A glutamate following directly on four lysines made an acidic spot in an otherwise basic stretch of the target, the PRC barrel domain of ribosome maturation factor RimM from Thermotoga maritima. The binder was a nanobody of 118 residues, with three variable loops, CDR1, CDR2 and CDR3.

Target sequence: EDEYYFYEILDCDVFYESGENVGKVVDIIETGSNDVLVVRKKKKETLIPMTKDCIVEIDKGAKKIIAKEMEWI

Starting nanobody: QWQLVESGGGLVQAGGSLRLSCTASGFTDPIHVMGWYRQTAGNEREWVAFISDDGNTLYADSVKGRFTISRDNAKNTVYLQMNSLKPEDTAVYYCAAKLYGSPGKPHWGQGTPVTVSS

Predicted structure:
């Protein structure tokens, strides 16, 4: 996986398409395929896979990621 | 001197169920995310499910609706309830633990083989 990728993704602010603030990327789990973002807002963490189905946009310059709102179980 | 010890693997008929467990010990820092990967012969390990310390879960599409991950933080133990098993679920299943603040690969256990026969 690309080291440049980690630096650009850590600390990005993550929003759902609705505009809801999901939190900030605090950690990344390498999976061998699609990495998983650990996104934190206060005490809540959300796990988001970096797939085309889950990630709408990554704006490296703005440190902003737009994600699709996650499904229930 | 950390350890991740998996158990619960075995041979099961298609449509059957298995429950895997994994206990973490010897970690000096709290474990942020626990989960499961699996590996079939000739392929790379692939993630199956993750659970954070506050109970948020994530499942691979191939197992969603059939597998349930749960966690007992007091025992540093993660469980994977595998229902409606299919032959393509045959793999060695690895417990994974990810510590805080260190982007990258998780720690992995030794693996527990699961075989689903038709």
């Amino acid at each position: 996986e690309d080291e440049y990728y980690f630096y650009e993704i850590l600390d990005c602010d993550v929003f759902y398409e609705s505009g809801e603030n999901v939190g900030k990327v605090v950690d990344i789990i390498e999976t061998g395929s699609n990495d998983v973002l650990v996104v934190r807002k206060k005490k809540k963490e959300t796990l988001i896979p970096m797939t085309k189905d889950c990630i709408v946009e990554i704006d490296k310059g703005a440190k902003k990621i737009i994600a699709k709102e996650m499904e229930w179980i | 001197q950390w350890q991740l010890v998996e158990s619960g693997g075995g041979l099961v008929q298609a449509g059957g169920s298995l429950r895997l467990s994994c206990t973490a010990s010897g970690f000096t820092d709290p474990i942020h995310v626990m989960g499961w990967y699996r590996q079939t012969a000739g392929n790379e390990r692939e993630w199956v499910a993750f659970i954070s310390d506050d109970g948020n879960t994530l499942y691979a599409d191939s197992v969603k609706g059939r597998f349930t991950i749960s966690r007992d933080n007091a025992k540093n133990t993660v469980y994977l309830q595998m229902n409606s098993l299919k032959p393509e679920d045959t793999a060695v299943y690895y417990c994974a633990a990810k510590l805080y603040g260190s982007p990258g690969k998780p720690h992995w256990g030794q693996g527990t083989p699961v075989t689903v026969s038709s």

Numbering ran sequentially along each chain, without an antibody scheme, which made that glutamate target E45. Each trial placed substitutions in the template, the best nanobody so far, and was compared with it. All structures and effects were computed, and none was measured experimentally.

Trial 1 changed all three loops, with H32Q in CDR1, L58Y in CDR2 and P103R in CDR3. The starting nanobody could not be placed reliably on the target, so what its residues touched was unknown. Under this variant, interaction with the target was predicted to be disfavoured. Its placement was also uncertain, and no single substitution could be blamed.

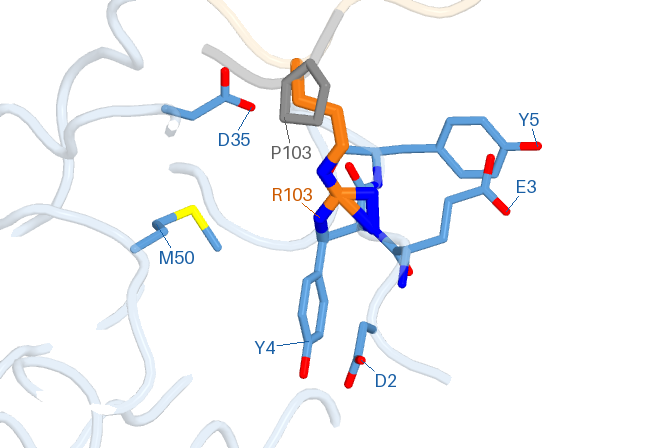
P103R near target E3, Y4, Y5 and D35, with the old binder laid onto the new pose, the old side chain gray, the new one orange and target residues blue. Only one of the repeated predictions is pictured each time, with dashes for its possible hydrogen bonds; the text goes by what most predictions agree on, which may be fewer bonds.

Trial 2 put larger side chains at three consecutive CDR3 positions through S102R, P103Y and G104V. Computationally, this binder bound unfavourably compared with the template. Proline restricts a backbone and glycine permits unusual turns, so replacing both may have altered the loop's shape.

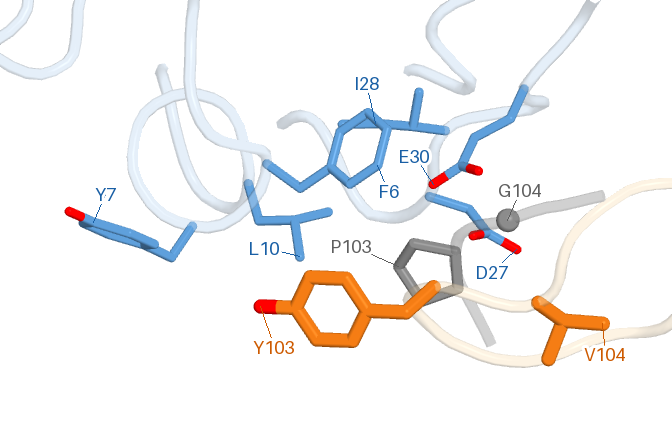
P103Y and G104V with target F6, Y7, L10, I28 and E30.

Trial 3 combined S52Y in CDR2 with S102D and P103Y in CDR3, adding two aromatic rings and a negative charge. With these made, binding was expected to be poorer. There were no dependable contacts to explain why.

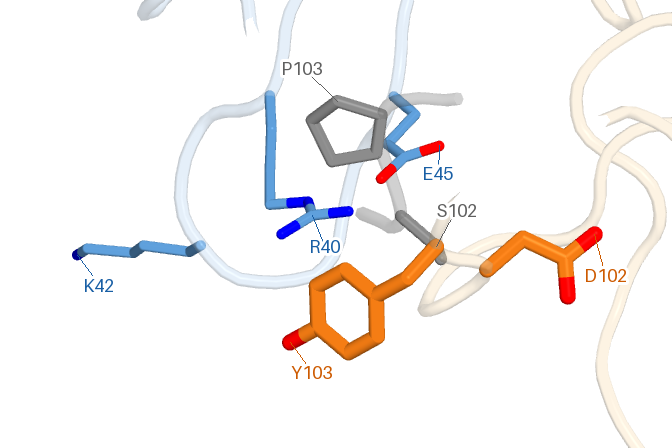
P103Y and S102D near target R40, K42 and E45, with the old binder laid onto the new pose.

Trial 4 removed a carboxylate from CDR2 with D54A. In predicted binding, the variant underperformed the template. The aspartate apparently contributed something in this sequence, although no partner could be assigned to it.

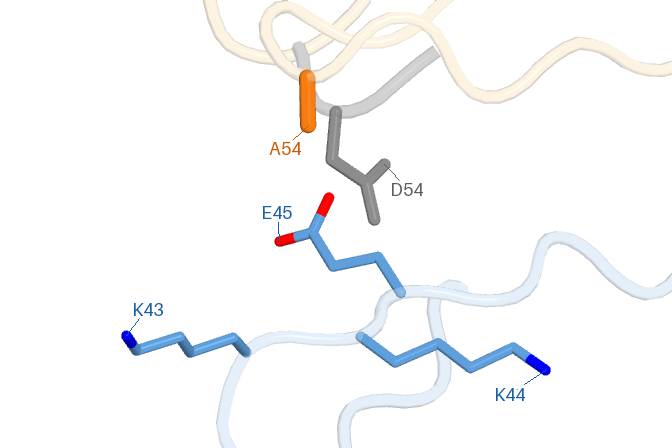
D54A with target K43, K44 and E45.

Trial 5 made L58I in CDR2, keeping a hydrophobic side chain of the same size but moving its branch nearer the backbone. According to the structural model, this decreased binding. Shape therefore seemed to matter here, beyond hydrophobicity alone.

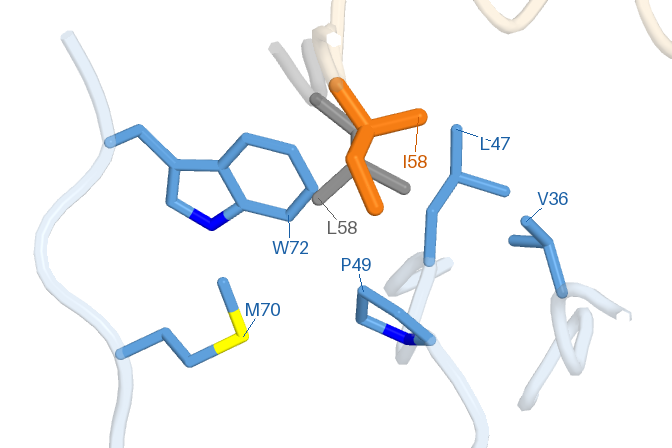
L58I with target V36, L47, P49, M70 and W72.

Trial 6 gave the same position a long, positively charged side chain, L58R. Under this variant, the modelled interaction was disfavoured. Together with the isoleucine result, this suggested a setting suited to leucine's nonpolar shape, though neither variant had a trustworthy pose.

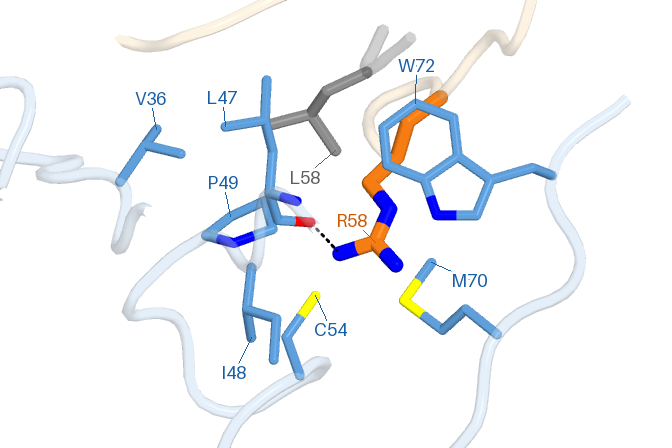
L58R with target V36, L47, I48, P49 and W72.

Trial 7 joined L58I to two CDR3 substitutions, L99Y and G101K. The binder carrying all three was computed to bind less favourably than the template. Since L58I had been unfavourable alone, little could be concluded about the other two.

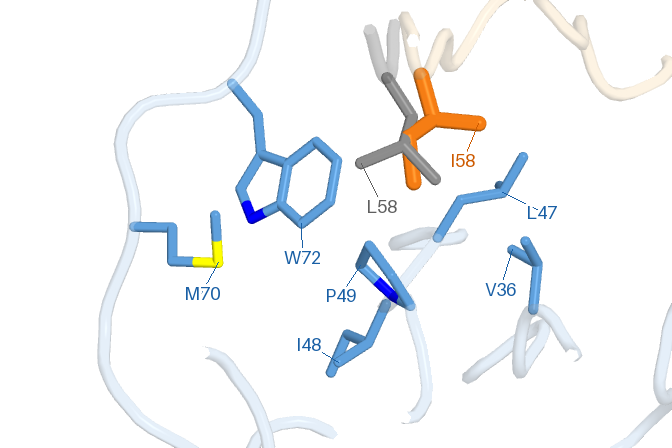
L58I with target V36, L47, I48, P49 and M70.

Trial 8 redistributed ring-bearing side chains, with H32Y in CDR1 and F50M and S52H in CDR2. The prediction was for poorer binding. The pose remained unresolved, and the three effects could not be separated.

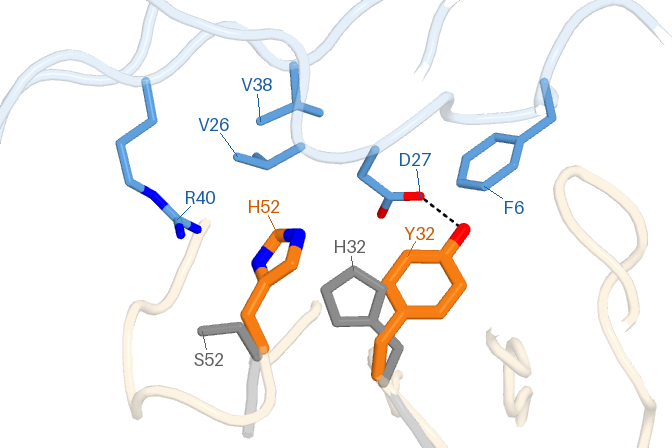
H32Y and S52H near target F6, D27, V38 and R40, with the old binder laid onto the new pose.

Trial 9 exchanged a neutral amide in CDR2 for a longer, charged side chain, N56K. This variant's predicted binding fell short of the template's. Either length or charge could have been responsible.

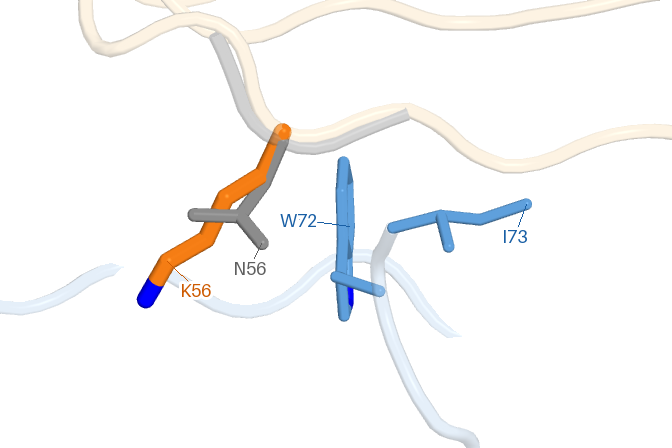
N56K near target W72 and I73, with the old binder laid onto the new pose.

Trial 10 tested D54T, which left that CDR2 position polar but uncharged. According to the model, the substitution decreased binding. A hydroxyl thus seemed unable to stand in for the carboxylate in the starting sequence.

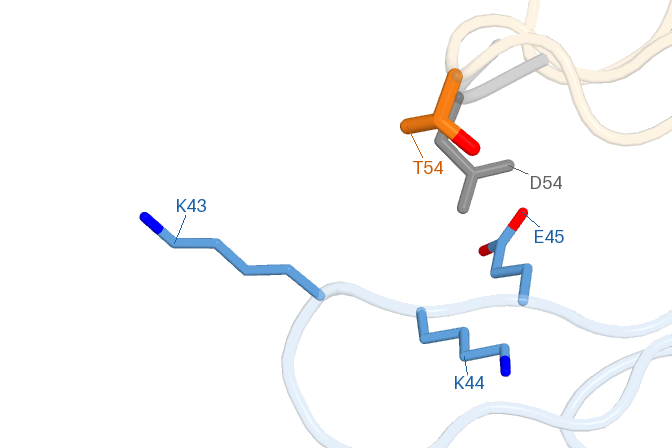
D54T with target K43, K44 and E45.

Trial 11 replaced a compact hydrophobic residue in CDR1 with a flexible cation, V33K. Interaction with the target was predicted to be disfavoured. Burying a charge is costly, which offered a possible reason, but no reliable structure confirmed it.

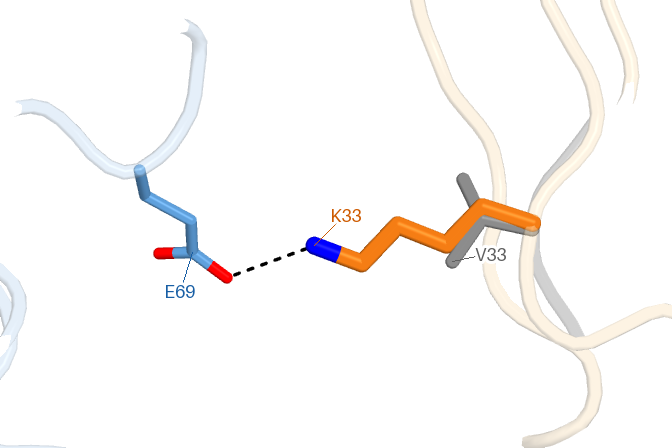
V33K near target E69, with the old binder laid onto the new pose.

Trial 12 made N56T in CDR2 with S102K and K105R in CDR3, again replacing residues whose contacts were unknown. Computationally, this binder bound favourably compared with the template, and all three substitutions were carried forward. The nanobody now had a well-defined pose. Its T56 lay against target E45 and hydrogen-bonded to that residue's backbone, its R105 rested on target E30, and its K102 just grazed target D27. Basic side chains plausibly suited those two acidic neighbours, but the gain belonged to the set as a whole.

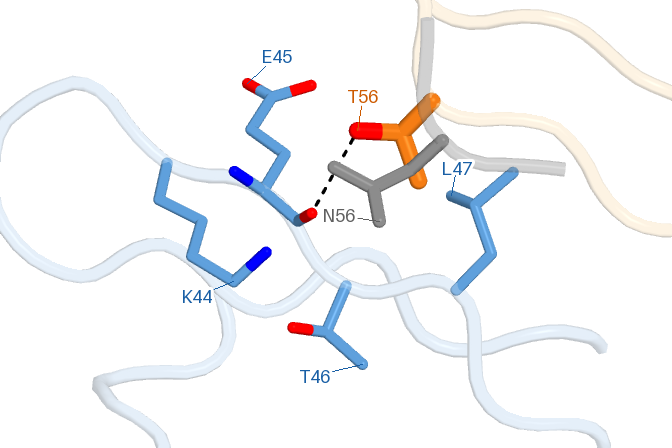
N56T with target K44, E45, T46 and L47.

Trial 13 made P103S in CDR3, where the proline had nestled against target F6, L10 and I28. With serine there, binding was expected to be poorer, and the pose became uncertain. A small polar side chain probably could neither cover this hydrophobic patch nor brace the loop as the ring had.

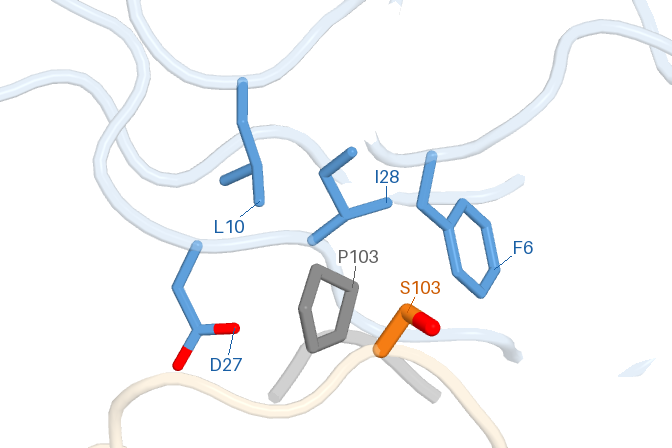
P103S near target F6, L10, D27 and I28, with the variant laid onto the template's pose.

Trial 14 applied D54A to the current template. Binder D54 had hydrogen-bonded to the backbone of target E45, while also lying near its negative side chain. The variant underperformed the template in predicted binding and could not be placed with confidence. Here the hydrogen bond seemed worth more than relief from the repulsion.

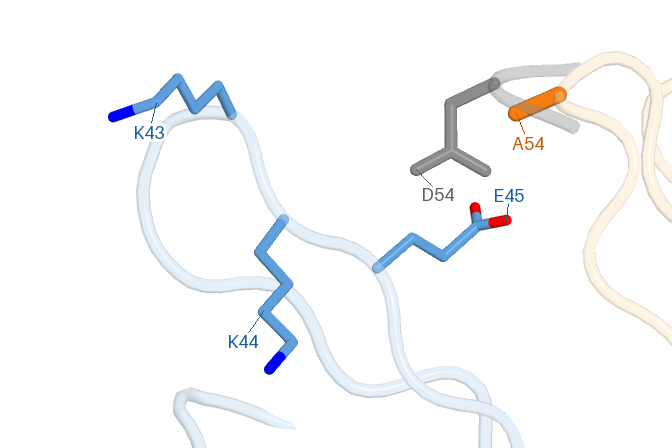
D54A beside target K43, K44 and E45.

Trial 15 repeated H32Q, L58Y and P103R. In the template, binder H32 had touched target V38 and hydrogen-bonded to E45, binder L58 had sat against target V36, L47 and P49, and binder P103 had covered target F6, L10 and I28. According to the structural model, the combination greatly decreased binding, leaving no dependable pose. Larger, more polar residues on two hydrophobic patches, together with an altered hydrogen-bonding partner for E45, probably disturbed several anchors at once. Their individual shares were unknown.

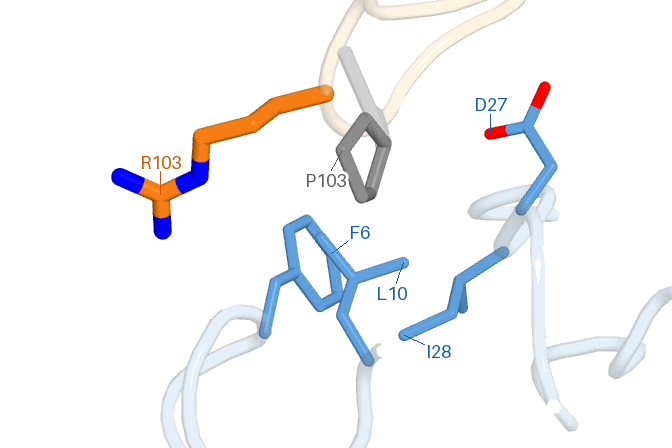
P103R near target F6, L10, D27 and I28, with the variant laid onto the template's pose.

Trial 16 combined S52Y in CDR2 with Y100I and R105K in CDR3. Binder S52 had only brushed target E45, Y100 had made marginal contact with target D27 and R40, and R105 had leaned on target E30. Under this variant, interaction was predicted to be strongly disfavoured, and the placement was no longer reliable. Such modest contacts did not readily explain so large a loss. Tyrosine may have lacked room at position 52, but it was never tested alone.

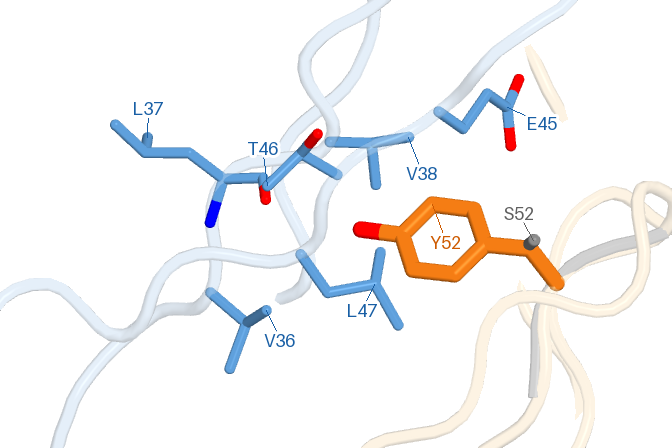
S52Y near target V36, V38, E45 and L47, with the variant laid onto the template's pose.

Trial 17 made T56A in CDR2, trimming a threonine that had touched target E45 and hydrogen-bonded to its backbone. Computationally, the binder carrying T56A bound far more favourably, and it became the template. A56 kept the contact with E45 without the hydrogen bond, and over in CDR3, binder P106 gained contact with target I29. The smaller side chain may have let the whole nanobody settle more closely. That reading also fitted the loss with lysine at this position, and it showed why a hydrogen bond need not be worth preserving.

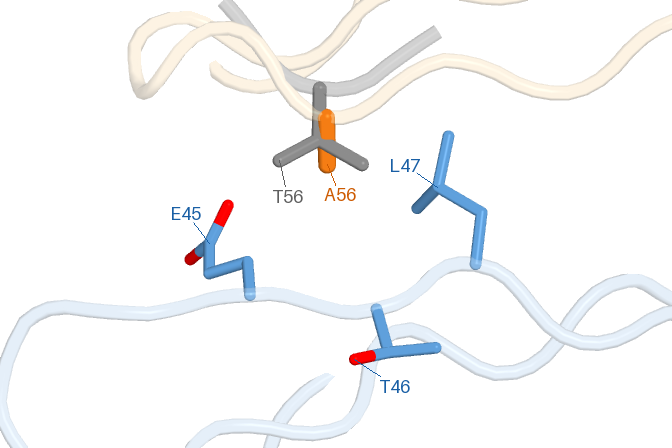
T56A with target E45, T46 and L47.

Trial 18 made D54A in the template carrying A56. Binder D54 had lain against target E45, with the two negative charges close together. With this substitution, binding was predicted to be better, and the variant became the template. A54 still touched E45, while the CDR3 contacts shifted. The backbone of binder G101 gained a hydrogen bond to target D27, and that of G104 exchanged its bond to the target I28 backbone for one to E30. Binder P103 left target L10 and I28 and reached E3.

The same substitution had been unfavourable in trials 4 and 14, as had D54T in trial 10. The likely difference was the neighbour at position 56. Once alanine stood there, D54 no longer hydrogen-bonded to the target backbone, so removing its charge could relieve repulsion at little cost. The aspartate may have had a similar bonding role beside the original N56, although the starting pose was too uncertain to tell.

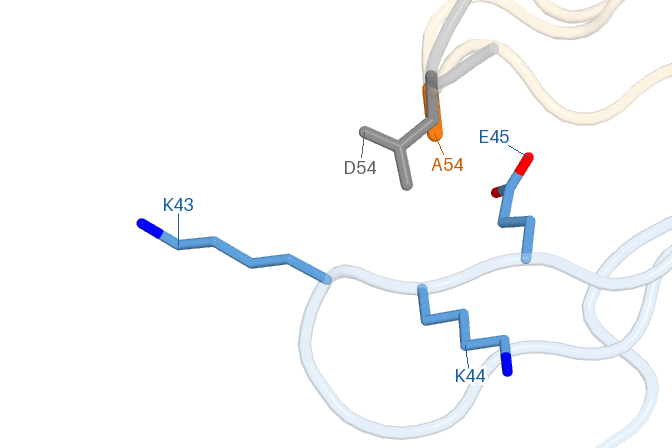
D54A alongside target K43, K44 and E45.

The best design overall came from trial 18. It differed from the start by D54A, N56A, S102K and K105R, had a confidently modelled interface, and was predicted to bind far better.

Final nanobody: QWQLVESGGGLVQAGGSLRLSCTASGFTDPIHVMGWYRQTAGNEREWVAFISDAGATLYADSVKGRFTISRDNAKNTVYLQMNSLKPEDTAVYYCAAKLYGKPGRPHWGQGTPVTVSS

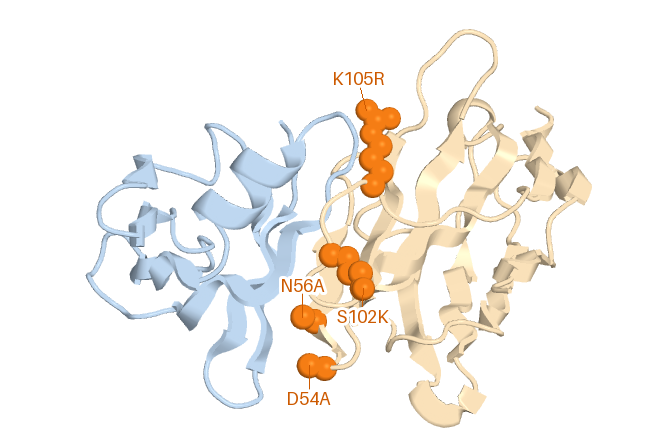
The whole final complex, with the target pale blue, the binder pale orange and the side chains that differ from the start as orange spheres.

Taken together, the predictions favoured a binder that surrounded target E45 with hydrogen-bonding partners and small neutral side chains. Binder H32 and S52 supplied the hydrogen bonds, while A54 and A56 lay against the glutamate, with alanine at 54 favoured only once 56 was alanine too. Binder D53 still held a like charge nearby and was never varied. A second acid, target D27, was met by a salt bridge from binder K98 and hydrogen bonds from H32 and the G101 backbone, while the G104 backbone bonded to target E30. Binder K102 and R105 were favoured only as part of a group and were not among the main final contacts.

The rest of the modelled interface called for well-fitted nonpolar side chains: binder L58 on target V36, L47 and P49, and binder P103 on target F6 and Y7 beside E3. Binder V33 and F50 covered target I29, and F50 joined the framework residues Y37 and W47 around target T31. The predictions argued against replacing L58 or P103, against lysine at 33 or 56 and, more tentatively because the substitutions came in groups, against replacing H32 or putting a bulky ring at 52.